# Reshaping a nanobody against a Sel1 repeat protein

The nanobody covered a mostly helical patch on a Sel1 repeat family protein from Parvularcula. That surface combined nonpolar side chains, a neighboring loop and several glutamates.

Target sequence: MSIETRIEEILSAERVPSADEMYRMGIEASTGVEGGGVDLVAAHKWFNLAALQGNEEAMFYRRQITEEMDSRQVAAAQRDAREWLRKHRPAVTPAA

Starting nanobody: EVQLVESGGGLVQAGGSLRLSCVASGIYENMPHMAWYRQPPGNERDWVATIMRRITFFADSVKGRFTVSRDNAKNTLYLQMNSLEPEDTATYYCWDKKAKIWGQGTLVTVSS

The two are predicted to dock like this:
Amino acid sequence: MSIETRIEEILSAERVPSADEMYRMGIEASTGVEGGGVDLVAAHKWFNLAALQGNEEAMFYRRQITEEMDSRQVAAAQRDAREWLRKHRPAVTPAA
Amino acid sequence: EVQLVESGGGLVQAGGSLRLSCVASGIYENMPHMAWYRQPPGNERDWVATIMRRITFFADSVKGRFTVSRDNAKNTLYLQMNSLEPEDTATYYCWDKKAKIWGQGTLVTVSS
Repeated sequence: MSIETRIEEILSAERVPSADEMYRMGIEASTGVEGGGVDLVAAHKWFNLAALQGNEEAMFYRRQITEEMDSRQVAAAQRDAREWLRKHRPAVTPAA
Repeated sequence: EVQLVESGGGLVQAGGSLRLSCVASGIYENMPHMAWYRQPPGNERDWVATIMRRITFFADSVKGRFTVSRDNAKNTLYLQMNSLEPEDTATYYCWDKKAKIWGQGTLVTVSS
């Protein structure tokens, strides 16, 4: 069973992915691996979430793909990441 | 019509290096999205690396050991494989995301 297949199974079961799993979801969204289309908004969201959990490679790729996105796409990705955190974390995100 | 032909595979000792080539026939206007996959014996095809414009992505298992490059004058995509391990043994395929075509593959065997 491939890593990509495992990630799809986790999403099906509505489990919270680890930082590494979020990173791999960002890679899949960036590359369209396994026949999916490229979706940089989703990729940015997953890289952002993975980076918040300490994945340093996700920080790198978030910066790289941002250069290929317009400001509306980046804003959408940031909103999607905030919404994901609200739904899947029991505590509010630290504000400052 | 685009066709992809891989070459450069062979038998190599663990720790060695190989460079694979994927030559595209036809016109590659803005070949923005190419990938390498591999199929180990008796297993499913696994993603190895992608080049998207100027960003390169790698599977965790090959990160730091493999690099991807392109020579647009020759319509050729390269996969440089260093520090090869027996688990890198596979038939390697080039994939063009836009044209949705695969090459025929080139076999890499890494002996311990």

Numbering runs sequentially along each chain, without an antibody scheme. All structures and outcomes here were computed, and none was checked by experiment.

In the starting model, the binder's CDR2 lay across target I27, S30, T31, Y61, Q64 and I65, with its arginines reaching target E67 and E68. The binder's framework met target I27, V33, R24 and E57, while CDR3 touched the loop at target G36. Each round applied one or more swaps to the incumbent, the best design up to that point.

## Round 1: K97Q

K97Q in CDR3 ranked better and became the incumbent. The lysine had hydrogen-bonded to the backbone of target G36, whereas the glutamine packed against target V38. Binder Y37, in the framework, also gained contact with target V33. A shorter, neutral side chain may have let the binder settle more comfortably against this loop.

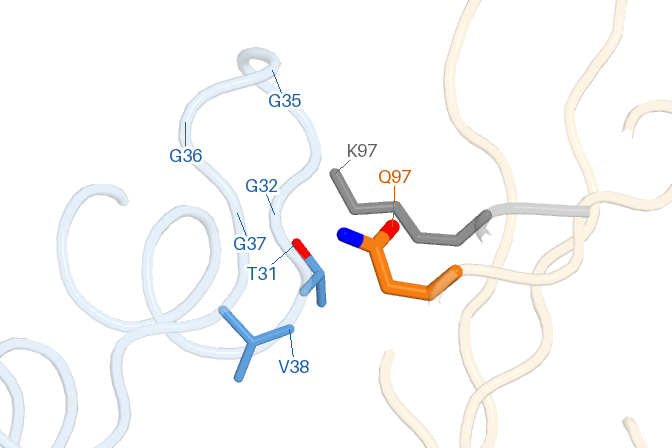
K97Q beside target G36 and V38, with the old side chain gray, the new one orange and target residues blue. Dashes in these pictures mark polar contacts in a single prediction; the discussion ignores those that don't recur across predictions.

## Round 2: T50D

With T50D in CDR2, predicted affinity decreased sharply. The threonine had packed against target T31, and the variant could not be placed reliably. Aspartate probably brought a charge, costly to strip of water, into a snug spot with no compensating partner.

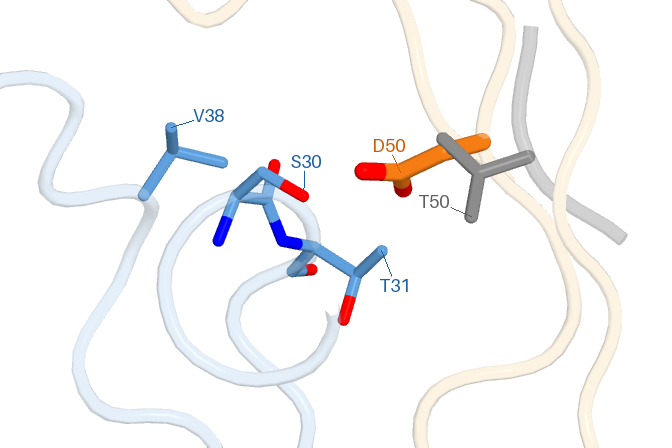
T50D with target S30, T31 and V38.

## Round 3: R53E/R54N

The CDR2 pair R53E/R54N ranked far worse. In the incumbent, binder R53 only grazed target E68, while R54 formed a salt bridge with target E67. No dependable pose emerged afterward. Removing both positive charges and adding a negative one likely suited this acidic edge poorly, though the round could not apportion the blame.

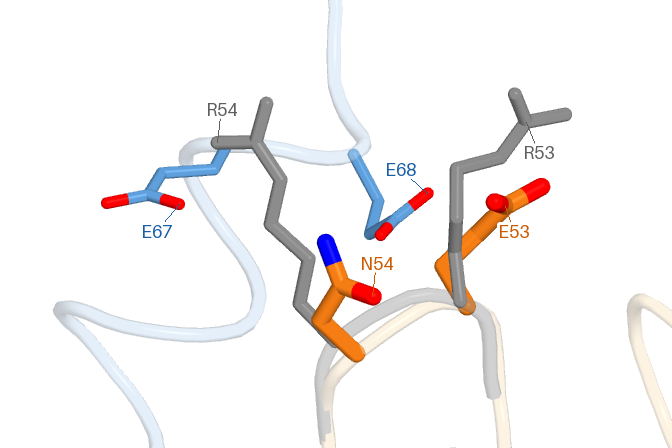
R53E/R54N laid onto the earlier design's pose, near target E67 and E68.

## Round 4: R53E

R53E alone also ranked far worse, leaving the binding mode uncertain. Since the arginine had made so little contact with target E68, repulsion between the glutamates seemed a likelier cause than lost packing. Charge acts over distance, so even a lightly touching position can matter.

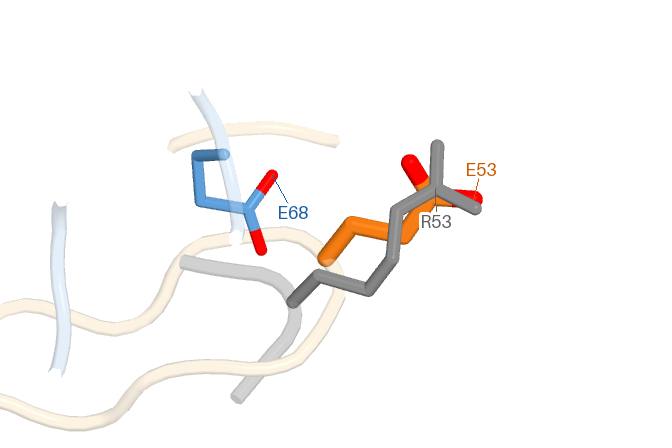
R53E next to target E68.

## Round 5: I55L

Predicted affinity decreased with I55L in CDR2. The isoleucine had nestled against target Y61, Q64 and I65, but the leucine variant had no trustworthy pose. The two residues are equally large and similarly greasy, which suggested that the site preferred isoleucine's branch close to the backbone.

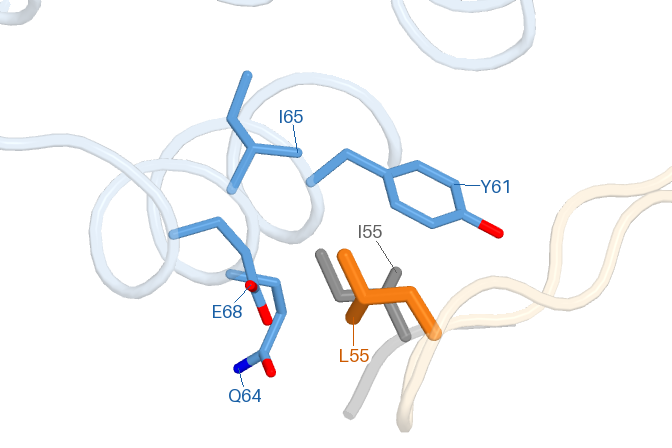
I55L among target Y61, Q64, I65 and E68.

## Round 6: T50D/F57L

Combining T50D/F57L gave a far worse ranking. Binder T50 had rested on target T31, and binder F57, also in CDR2, had spanned target I27, S30, T31 and Y61. The variant did not dock convincingly. Because T50D was already damaging alone, this said little about the leucine.

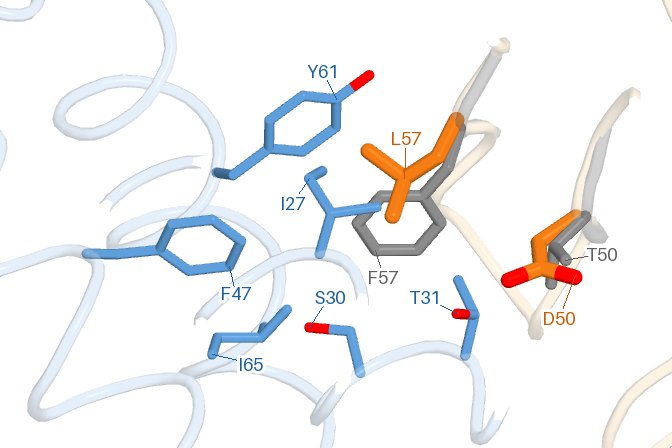
T50D/F57L laid onto the earlier design's pose, with target I27, S30, T31 and Y61.

## Round 7: F58W

F58W in CDR2 left the ranking about the same, so the incumbent stayed. Both rings merely brushed target Y61, and the extra bulk apparently found nothing to fill. Elsewhere, binder Y37 lost its packing on target V33 and binder K63 lost a hydrogen bond to target Y23, without evident cost.

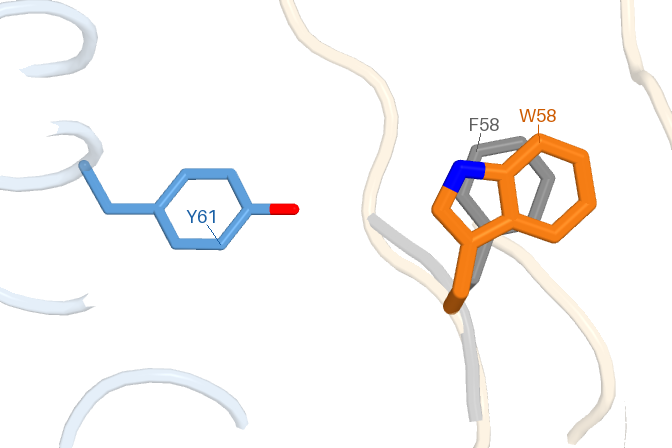
F58W beside target Y61.

## Round 8: T50H

T50H ranked far below the incumbent. The threonine's contact with target T31 gave way to an unresolved binding mode. Histidine is usually neutral but considerably larger, so this position appeared sensitive to shape as well as possibly to charge.

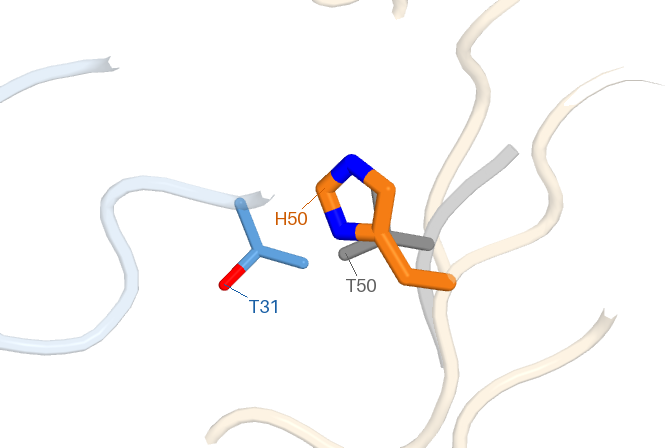
T50H next to target T31.

## Round 9: F57I

F57I brought a large decrease in predicted affinity. The binder's phenylalanine had packed across target I27, S30, T31 and Y61, and without it no reliable pose was found. Isoleucine kept the nonpolar character but presumably lacked the reach and flat face needed to cover that patch.

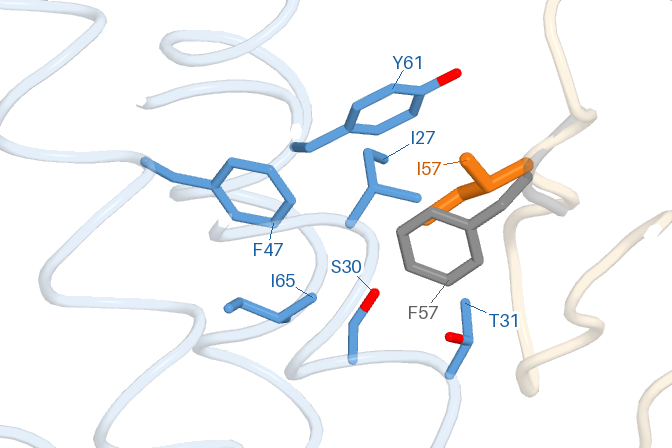
F57I with target I27, S30, T31, F47, Y61 and I65.

## Round 10: R54N/F57L

R54N/F57L ranked far worse. It removed both the binder's salt bridge to target E67 and the ring lying between target I27 and Y61, and the variant's placement was uncertain. Round 9 made the missing ring the stronger suspect, but neither swap was tested alone.

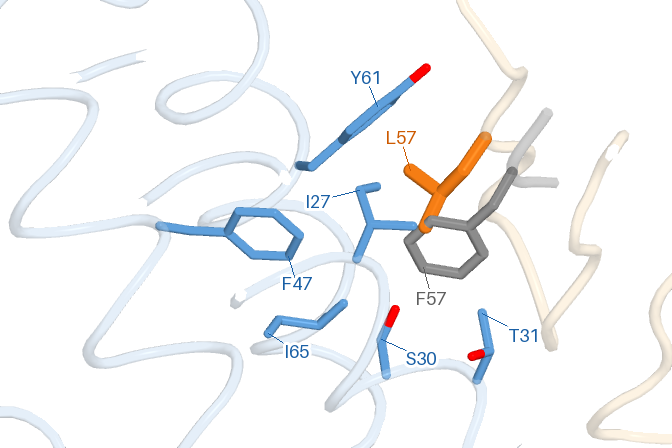
F57L with target I27, S30, T31 and Y61.

## Round 11: Q97H

Predicted affinity fell steeply with Q97H in CDR3. The glutamine had leaned on target V38, while the histidine variant yielded no credible pose. A rigid ring may have been harder to accommodate beside this glycine-rich loop than a flexible chain.

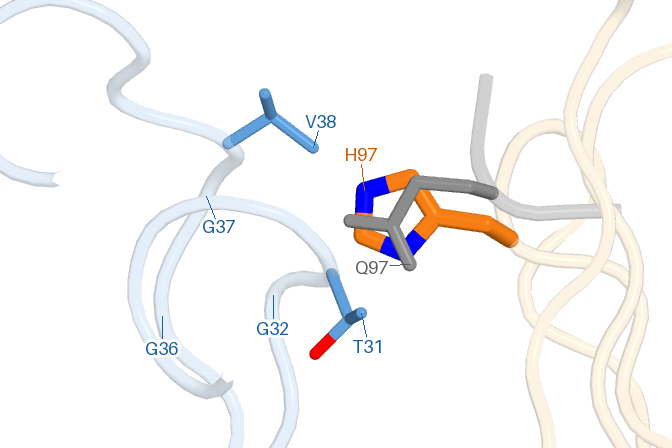
Q97H near target T31, G32, G36, G37 and V38.

## Round 12: F57I/F58V

F57I/F58V ranked far worse as well. It replaced the binder ring covering target I27, S30, T31 and Y61 along with the one skimming Y61, and no clear pose remained. F57I had done similar harm alone, so all this showed about valine was that it offered no rescue.

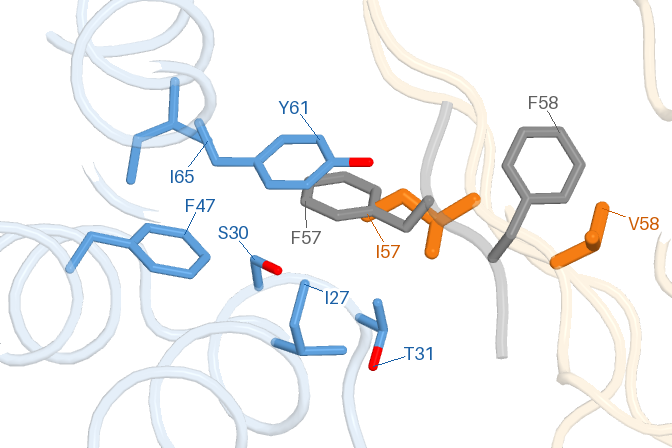
F57I/F58V with target I27, S30, T31 and Y61.

## Round 13: M52R

M52R in CDR2 increased predicted affinity and took over as the incumbent. Methionine had made only glancing contact with target S30 and L40. Arginine hydrogen-bonded to the backbone of target S30, packed against V38 and formed a salt bridge with E68. Its long stem and charged tip seemed to put an underused position to work.

Elsewhere, binder H33 in CDR1 gained a hydrogen bond to the backbone of target T31, and binder K63 packed against target E57.

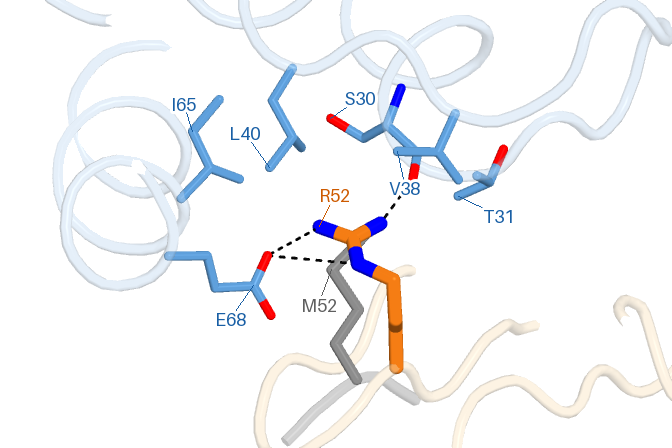
M52R among target S30, T31, V38, L40, I65 and E68.

## Round 14: R52K

Despite keeping the charge, R52K ranked far worse. Arginine had linked target S30, V38 and E68, whereas the lysine variant could not be positioned with confidence. Lysine is shorter and lacks the broad guanidinium group, so it probably could not engage the backbone and the glutamate together.

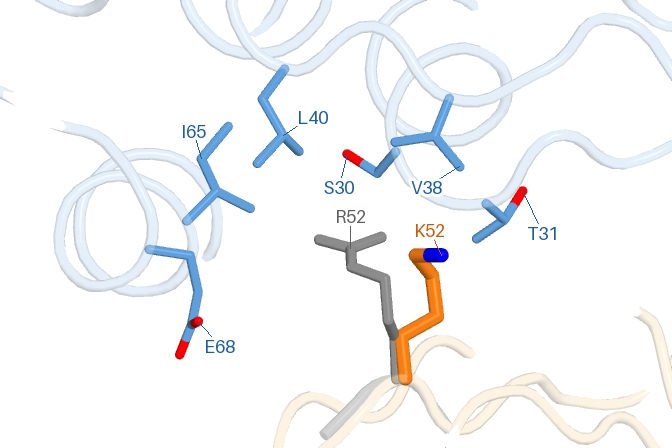
R52K with target S30, V38 and E68.

## Round 15: T50L

T50L caused a steep drop in predicted affinity. The packing on target T31 was again replaced by an uncertain pose. Acidic, aromatic and aliphatic replacements had now all fared badly, pointing to a close fit for threonine's compact, branched shape and perhaps its hydroxyl.

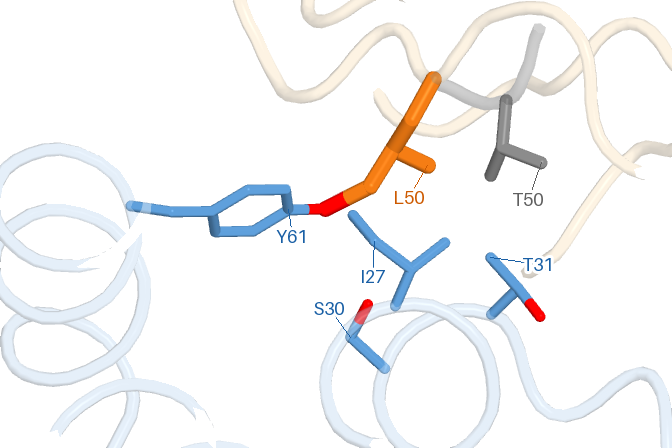
T50L near target I27, S30, T31 and Y61.

## Round 16: T56L/Q97N

T56L/Q97N ranked better, and both swaps entered the incumbent. In CDR2, leucine kept the threonine's backbone hydrogen bond to target Y61, an interaction that needs no particular side chain. In CDR3, the glutamine by then only skimmed target T31 and G32, and asparagine made no consistent contact. The contacts did not explain the gain, and neither swap could be credited separately.

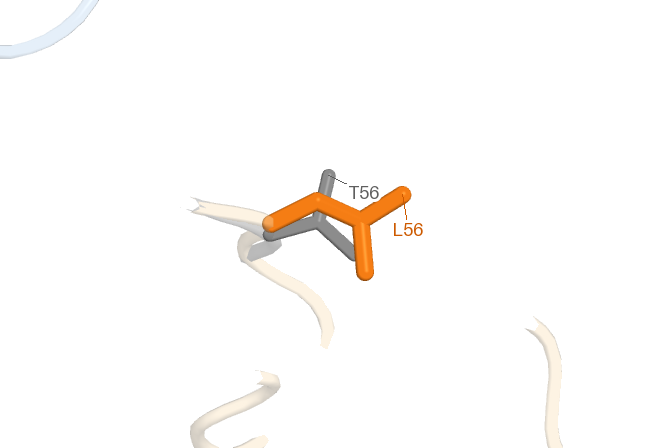
T56L, with no target residue close enough to be drawn.

## Round 17: M31L/R54K

M31L/R54K made no appreciable difference to predicted affinity and was not kept. Neither binder position, 31 in CDR1 or 54 in CDR2, touched the target steadily before or after. R54's earlier salt bridge to target E67 was already absent from the incumbent, which may explain why these conservative swaps mattered so little.

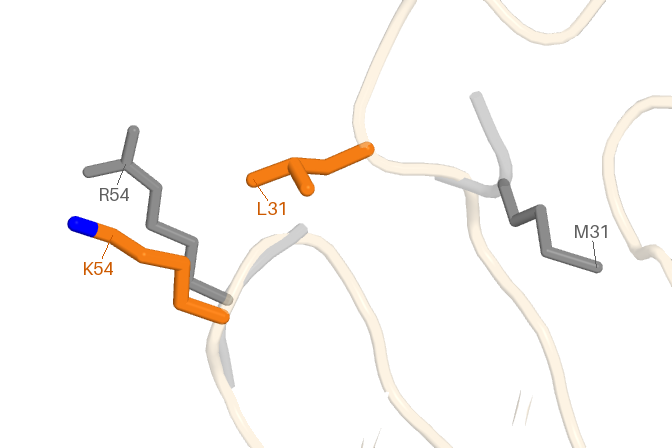
M31L/R54K, with no target residue near enough to appear.

## Round 18: R53K/F58Y

R53K/F58Y ranked about level with the incumbent, which was retained. Binder R53 now both packed against target E68 and formed a salt bridge with it, and lysine preserved just the bridge. Tyrosine, like phenylalanine, only grazed target Y61, while binder Y37 lost contact with target V33. Set beside round 4, this suggested that charge mattered more than exact shape at position 53.

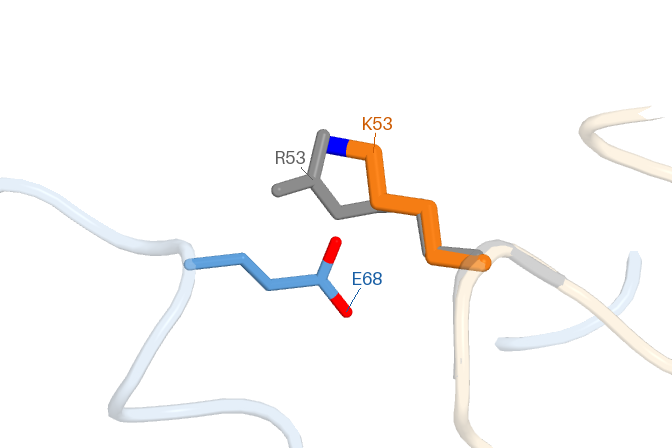
R53K beside target E68.

## What the predictions favored

The best design overall came from round 16 and differed from the start by M52R/T56L/K97N. It ranked far better than the starting nanobody, with a confidently predicted interface.

Final nanobody: EVQLVESGGGLVQAGGSLRLSCVASGIYENMPHMAWYRQPPGNERDWVATIRRRILFFADSVKGRFTVSRDNAKNTLYLQMNSLEPEDTATYYCWDNKAKIWGQGTLVTVSS

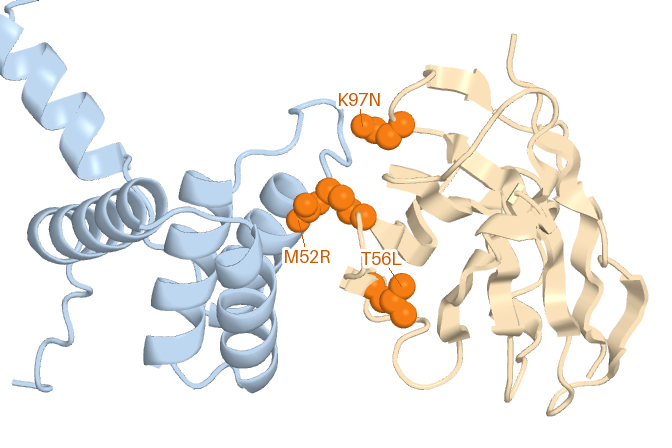
The whole final complex, with the target pale blue, the binder pale orange and side chains that differ from the start as orange spheres.

The predictions favored a closely fitted CDR2. Binder F57 supplied an aromatic face for target I27, S30, T31 and Y61, binder I55 a branched nonpolar fit against target Y61, Q64 and I65, and binder T50 a compact partner for target T31. Every variant altering one of these ranked worse.

Toward target E68, the models preferred positive charge. Binder position 52 called for arginine, which also reached target S30 and V38, while position 53 appeared to accept lysine too.

Binder position 56 contributed through its backbone, position 58 tolerated other aromatics, and neutral amides at 97 featured in the improved designs. Supporting contacts, never tested by swaps, came from binder H33 on target T31, binder Y37 on target V33, binder W47 on target I27 and V33, and binder K63 on target Y23 and E57.

The swaps to avoid, according to these predictions, were charge or bulk at binder position 50, an acid at 53, an aliphatic residue at 57, histidine at 97, and the deceptively mild R52K and I55L.